# Antibody variants against a DUF35 domain-containing protein

The target is a DUF35 domain-containing protein from Methanobacteriales.

Target sequence: MSQWKEVKREEEQNEKPNFWEPNVVGETLQGTYIDIEEDVGQFKSKLYTIRTSEGEVKVWGSTVLDGLMEKVDLGVEVRITFKGKQPSKSGKNPWKDFKVEYR

Starting Fv, with VH and VL each numbered sequentially: VH: QITLKESGPTLVKPTQTLTLTCTVSGFSLTDHAVHWIRQPPGKALEWLGVIYVDDDKKYNAAFMSRLTITKDNSKNQVVLTMNNMDPVDTATYYCARKINDSPGGFYWGQGTLVTVSS VL: DIQMTQSPSSLSASVGDRVTITCKASQDIIYLLAWYQQKPGKAPKLLIYDASTRHTGVPDRFSGSGYGTDFTFTISSLQPEDIATYFCQQDYSSPFTFGQGTKLEIK

The two are predicted to dock like this:
């Protein structure tokens, strides 16, 4: 039985490989927290690297995630769960909520 | 519409101080950083520095000793000051703002050519 | 500082040709790369950001790809108005550096 294949838009063909960018509540990334880089890009963002069984995956920092990840040491196993977007003050972008577990 | 416009002298003598003003409209300096970038004739673009919304600044190390960026949010103005100008500093100077709220390219001003000559 | 090495430095092609320009970063910049078009006497015009995202209003014939250190810019069917110099720029860390440019001419 053949499966239907989706034709990808041009913009999607060269998407951000090895990035975790969740958009469904409950999406989870699990692996070893192996690196953090600061002052990345024009917004001076943090960039986290998580080693998974399928390779290294990068995650952009944000206010909530940065606060949670500060409490976790490099080298431990983490599980990061996307909790959805929350409204912000008038005229501001929604902010992303997360849960971070470690062991 | 988002615009940035550079203004200031077009001719400067060696050793003098260049002062350029970037006047912005269509956005607030309390919401967006502004960058300065220059292009010597026939050469690659050179990033000079940035002033962030919180007045934090970063400068290209090659220019840091003679470069100052300041701003006045109420006047919608960002000011570039560059001391001790030399003929090699002849370039078109641009101010620029990032296109969106994520990493990406710039909206550019029209640029102003500054010639440094005796 | 991150060096951006662009090739070729100049290129001559015919209308309708597929044109490819490459850009190599001296270190991993993930997808934080932009492509600009610049015509003489004009400010650079953004075509592509985040390696592959076309800026609003940019024709479909312009595209970009790449990740890490190796990036490619393509014009699928060259048009006469595409005569310009094209630059890549890394957006990963300050100083935000630019390629030397590729001068594109029509035969």

All structures and binding outcomes here are computed rather than measured.

## The VH loops and the VL contacts with target F19 and W60

Problem: What would you expect from the swap VH S102I, in CDR-H3?

Solution: Expect roughly unchanged binding. Serine and isoleucine both only graze target F43, so the extra hydrophobic bulk finds little to do. The starting design remains the parent, the best design so far, on which each mutant is built.

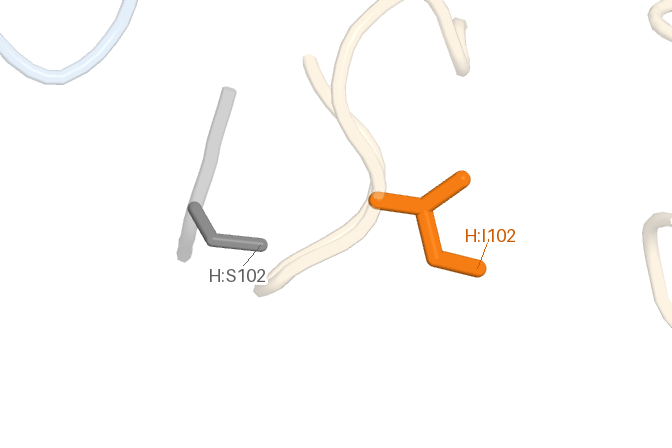
VH S102I, with the old binder laid onto the new pose, the old side chain gray and the new orange; target residues, blue elsewhere, are too distant to draw. Dashes in these pictures mark polar contacts in a single prediction; the text counts only contacts that most of the models share.

Problem: Is binding preserved with VH D101T in CDR-H3 and VL Y31K in CDR-L1?

Solution: No, predicted binding is reduced. In the parent, VH D101 hydrogen-bonds to target N93, while VL Y31 lies against target K16, F19 and W60 and hydrogen-bonds to W60. The mutant cannot be placed reliably, and either swap could be responsible.

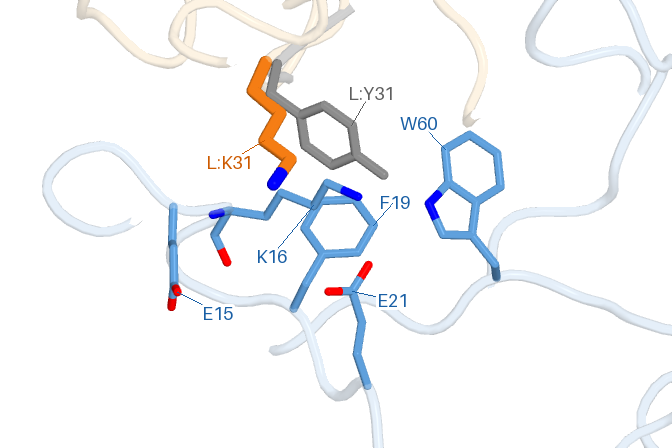
VL Y31K, laid onto the parent's pose, near target K16, F19, E21 and W60.

Problem: True or false: VH Y52Q in CDR-H2, together with VL Y31D, strengthens binding.

Solution: False; modelled binding gets weaker. The parent's VH Y52 rests against target K44, so both swaps replace a contacting ring with a smaller polar group. Lost packing is a plausible cause, though the mutant's pose is uncertain.

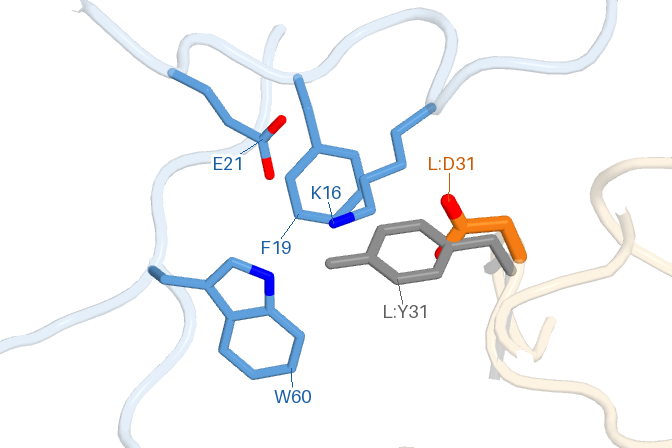
VL Y31D, laid onto the parent's pose, near target K16, F19, E21 and W60.

Problem: Could VH V53E in CDR-H2 and VH N100D in CDR-H3 boost affinity?

Solution: Yes, predicted binding rises, and this mutant becomes the parent. The contacts do not explain why. VH position 53 has no steady partner before or after, VH D100 gives up the asparagine's faint touch on target F43, and VH K98 also leaves F43.

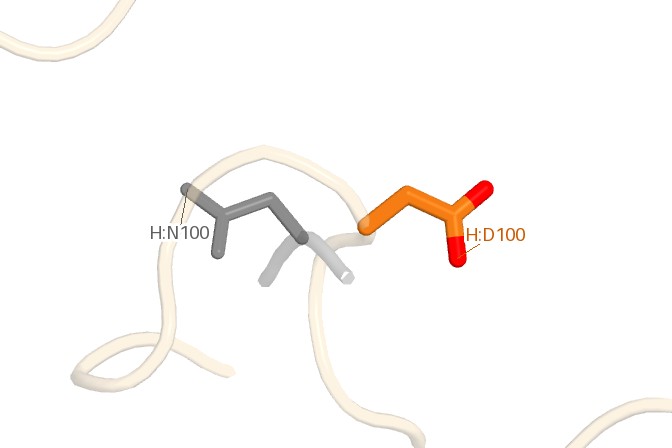
VH N100D, with no target residue close enough to draw.

Problem: Describe how a mutant with VH F106L in CDR-H3 and VL I30P in CDR-L1 compares with the parent.

Solution: It is predicted to bind far more weakly, and has no reliable pose. In the parent, VH F106 only brushes target Q42, whereas VL I30 nestles against target F19, K58 and W60. Proline may disturb that packing and the loop's shape, but its effect is not isolated.

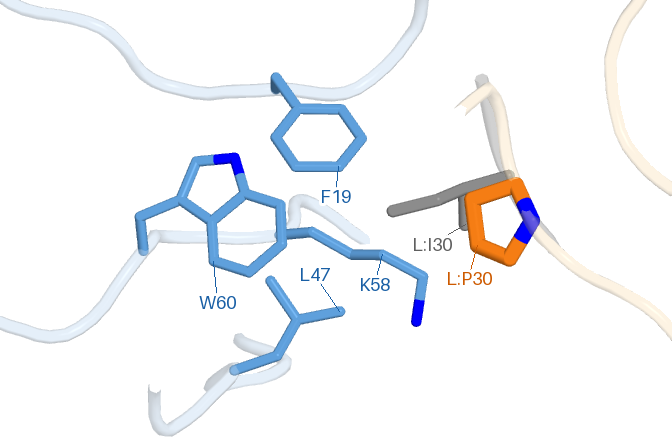
VL I30P, laid onto the parent's pose, near target F19, L47, K58 and W60.

## The target loop from D39 to K44

Problem: Would you expect VL F96L, in CDR-L3, to help the binder engage?

Solution: No, it is expected to hinder engagement. The phenylalanine covers target G41 and Q42, while leucine makes no steady contact, and VL D91 also stops packing against Q42. Leucine probably lacks the ring's reach and flat face.

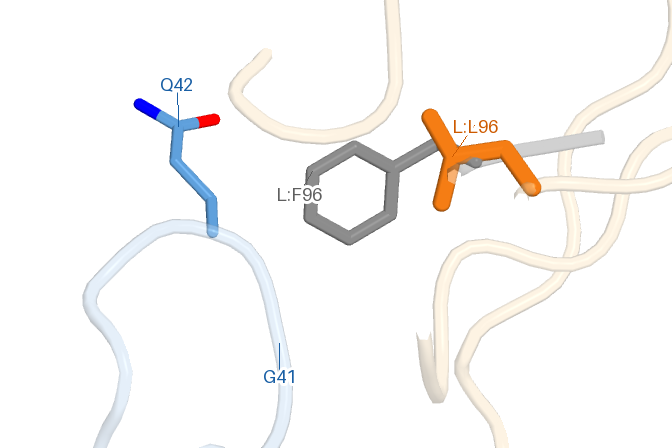
VL F96L beside target G41 and Q42.

Problem: What would you expect from VH K98R, in CDR-H3?

Solution: Expect much the same binding, so the parent stays. Arginine keeps the positive charge and the contact with target Q42, and also reaches target F43. VL D91 loses its packing against Q42, which may offset that gain.

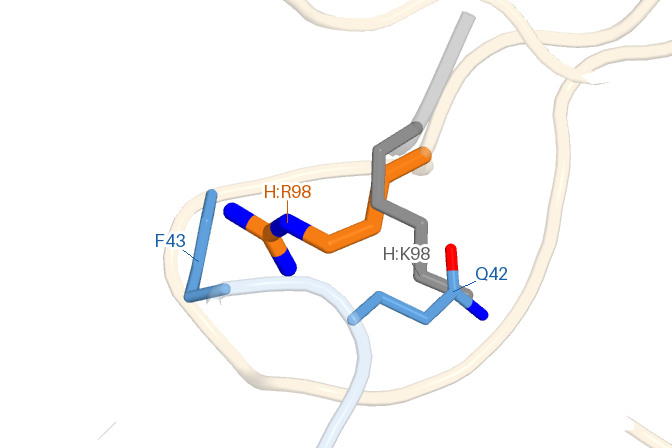
VH K98R beside target Q42 and F43.

Problem: Is binding preserved when VH K58R, in CDR-H2, accompanies VH K98H?

Solution: It is preserved and improved in the prediction, and both swaps are carried forward. VH K58 leans on target K44; arginine instead forms a salt bridge with target D39, though it sits near the like charge of K44. VH position 98 trades target Q42 for F43, which VH P103 now meets too, while VL D91 loses its packing against Q42. Either swap could supply the benefit.

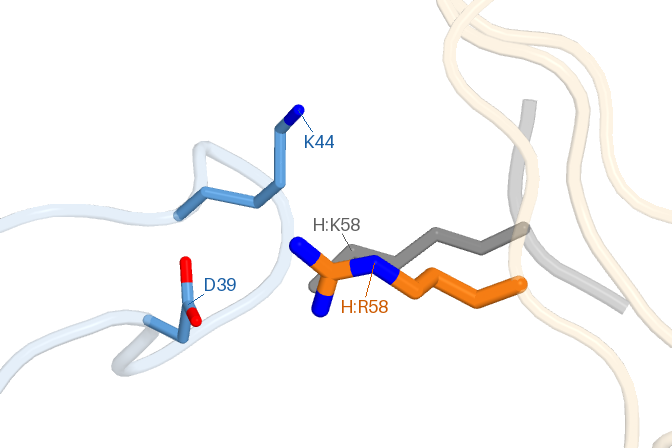
VH K58R beside target D39 and K44.

## Aromatic side chains and their neighbors

Problem: True or false: VL Y31K alone strengthens binding.

Solution: False; predicted binding is far weaker. Lysine still touches target F19 and gains a salt bridge with target E21, but loses the tyrosine's contacts with K16 and W60. VL I30 also leaves target K58 and W60. The new charge pair apparently cannot replace the lost packing and hydrogen bond.

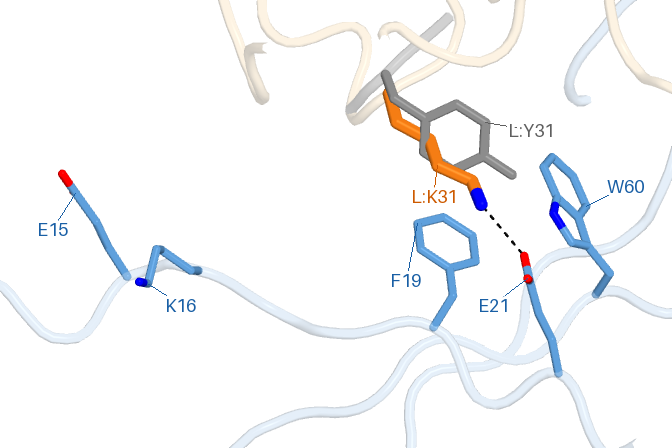
VL Y31K among target E15, K16, F19, E21 and W60.

Problem: Could VH Y52L, with VH G105T in CDR-H3, boost affinity?

Solution: No, computed binding falls sharply, and no dependable pose emerges. The mutant removes the ring beside target K44 and adds a branched side chain where glycine skims target Q42. Lost packing or a strained loop could each contribute.

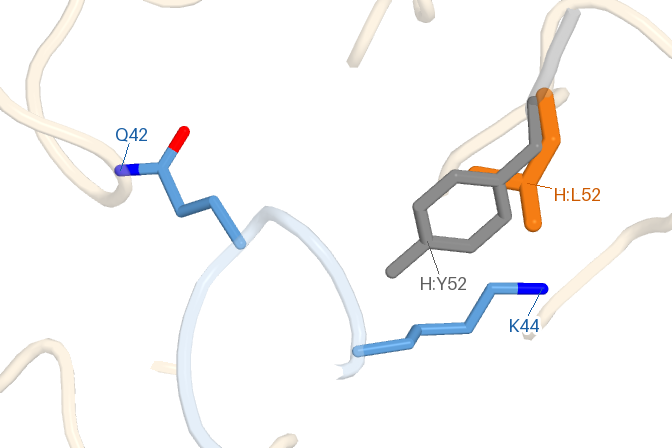
VH Y52L, laid onto the parent's pose, near target Q42 and K44.

Problem: Describe how VH Y52W binds compared with the parent.

Solution: It is predicted to bind about as well, and is not kept. Tryptophan preserves the packing against target K44 and adds a hydrogen bond to the backbone of target Q42, while VH H35 gains one to Q42. Another aromatic ring seems to fit, but the added bonds bring no clear benefit.

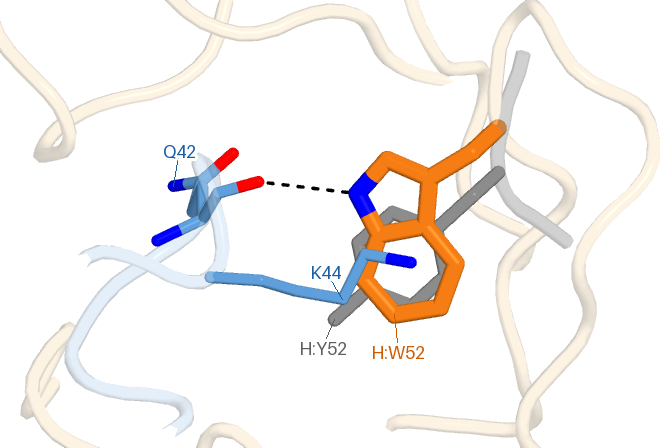
VH Y52W beside target Q42 and K44.

Problem: Would you expect VL Y31H with VL F96W to help engagement?

Solution: No, the pair is predicted to hinder it severely. VL H31 keeps target K16 and F19 but loses W60, and VL W96 keeps target G41 but loses Q42. In VH, H98 shifts from target F43 to Q42, P103 leaves F43, and F106 leaves Q42. Aromatic character alone seems insufficient in at least one position.

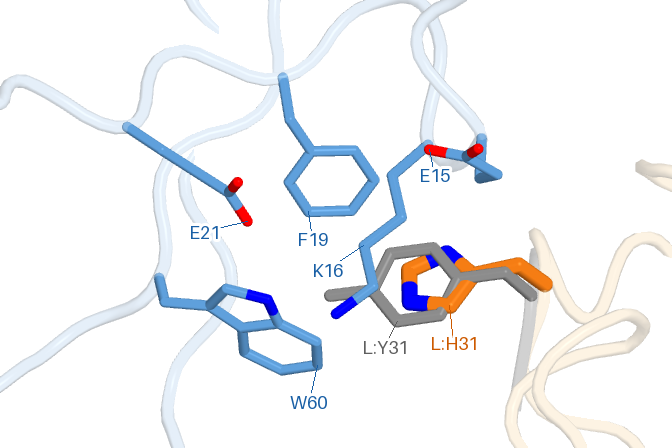
VL Y31H among target E15, K16, F19, E21 and W60.

Problem: What would you expect from VH Y52L combined with VL I30K?

Solution: Expect much weaker binding. The ring against target K44 is gone, and a charged residue replaces the isoleucine against target F19, K58 and W60. Repulsion from target K58 is possible, but without a trustworthy pose this remains an inference.

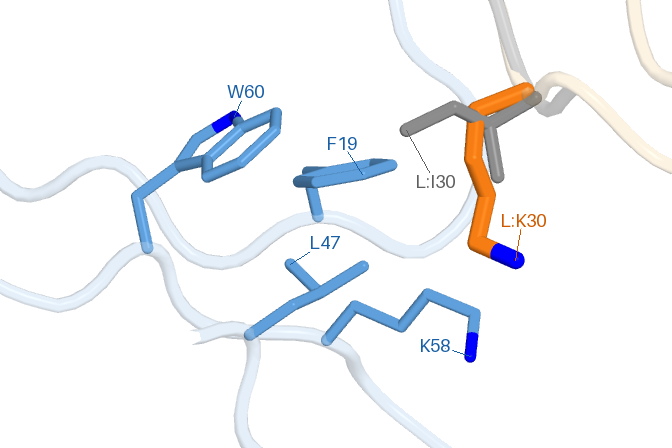
VL I30K, laid onto the parent's pose, near target F19, L47, K58 and W60.

## Around target Q42 and W60

Problem: Is binding preserved in the VH F106T mutant?

Solution: Yes, predicted binding is essentially preserved, and the parent stays. Threonine gives up the ring's contact with target Q42, and VH P103 leaves target F43. VH H35 gains a hydrogen bond to Q42 and VH H98 settles against it, perhaps compensating.

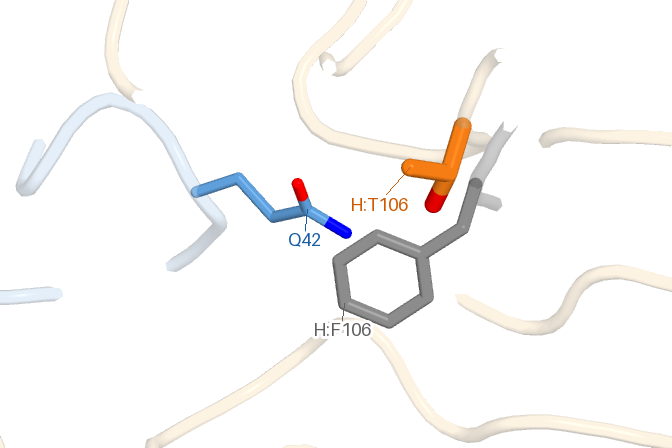
VH F106T beside target Q42.

Problem: True or false: VL L32I, in CDR-L1, strengthens binding.

Solution: False; modelled binding weakens. Both isomers touch target W60. VH P103 loses target F43, yet VH D31 gains a salt bridge with target K92, and VH H35 and H98 meet target Q42. These contacts do not readily explain the decline, though branching nearer the backbone may fit less well.

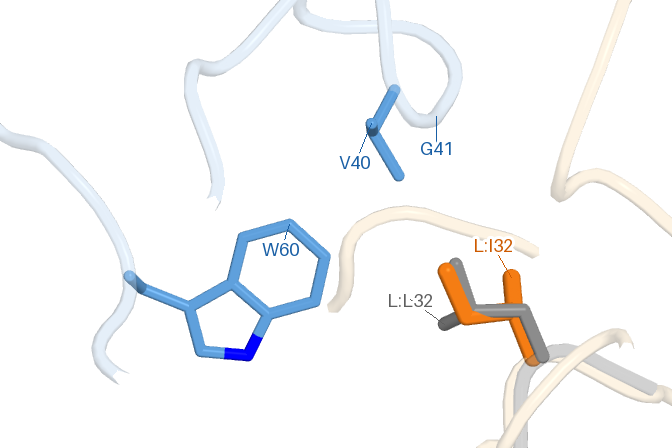
VL L32I near target V40, G41 and W60.

Problem: Could VL D91K, in CDR-L3, boost affinity?

Solution: Yes, predicted binding improves, and this mutant becomes the parent. Despite the reversed charge, lysine still hydrogen-bonds to the neutral target Q42, and its longer chain also lies against it, which may explain the gain. VH D31 forms a salt bridge with target K92 and VH Y52 hydrogen-bonds to the Q42 backbone, while VH F106 leaves Q42.

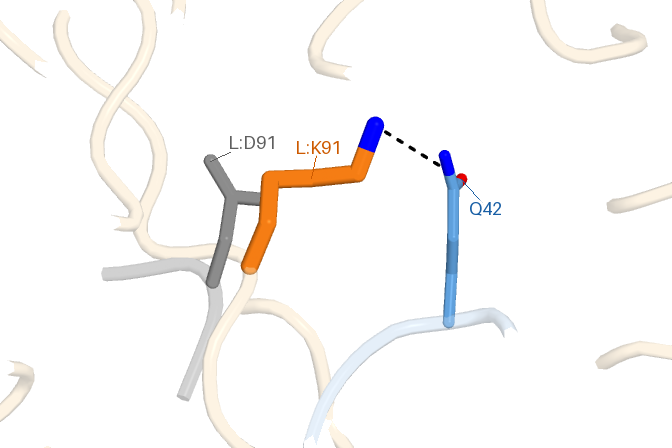
VL D91K beside target Q42.

Problem: Describe how VL L32Y, with VL S52V in CDR-L2, compares with the parent.

Solution: It is predicted to bind far more weakly, with no settled pose. In the parent, VL L32 sits against target W60, and VL S52 only grazes target E15. Tyrosine may crowd W60, although the valine cannot be ruled out.

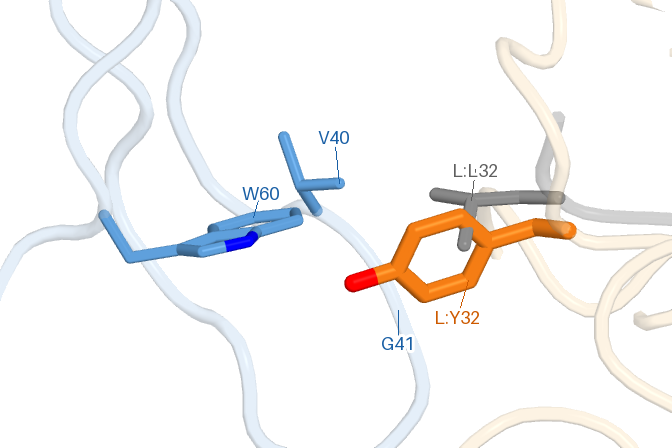
VL L32Y near target V40, G41 and W60.

## What the target wants from a binder

The best design overall carries VH V53E, K58R, K98H and N100D with VL D91K. Its predicted binding is far better than that of the start, and its modelled interface is moderately confident.

Final sequence: VH: QITLKESGPTLVKPTQTLTLTCTVSGFSLTDHAVHWIRQPPGKALEWLGVIYEDDDKRYNAAFMSRLTITKDNSKNQVVLTMNNMDPVDTATYYCARHIDDSPGGFYWGQGTLVTVSS VL: DIQMTQSPSSLSASVGDRVTITCKASQDIIYLLAWYQQKPGKAPKLLIYDASTRHTGVPDRFSGSGYGTDFTFTISSLQPEDIATYFCQQKYSSPFTFGQGTKLEIK

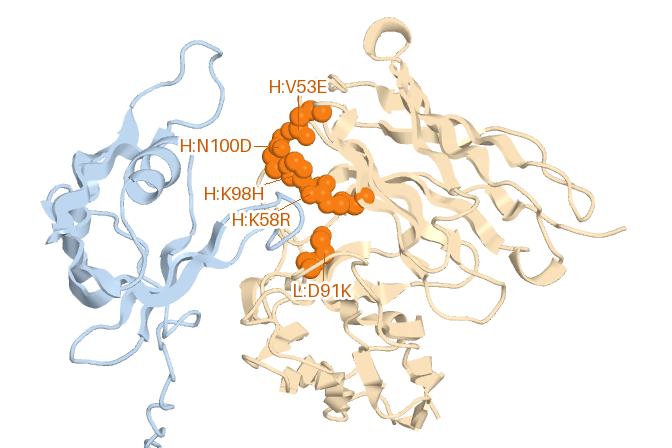
The final complex, with the target pale blue, the binder pale orange and side chains that differ from the start as orange spheres.

At target F19 and W60, the predictions favor closely fitting, largely hydrophobic side chains: isoleucine at VL 30, leucine at VL 32, and a tyrosine at VL 31 that both packs and hydrogen-bonds. VL Y67 extends this patch over target P17 and F19.

Around target Q42, they favor phenylalanine at VL 96 and a long hydrogen-bond donor, lysine, at VL 91. VL Y92, never varied, holds target E37, V40 and G41. VH 52 accepts tyrosine or tryptophan against target K44, while VH H98 and P103 cover target F43. Salt bridges join VH D31, D56 and R58 to target K92, K44 and D39 respectively, and VL D50 to target K16. The retained VH swaps are supported only as pairs, and VH 102 and 106 each tolerate the single swap tried.

The predictions argue against lysine at VL 31, isoleucine at VL 32 and leucine at VL 96. With less certainty, because the swaps come in pairs, they also disfavor proline or lysine at VL 30, aspartate or histidine at VL 31, larger rings at VL 32 and 96, and loss of the ring at VH 52.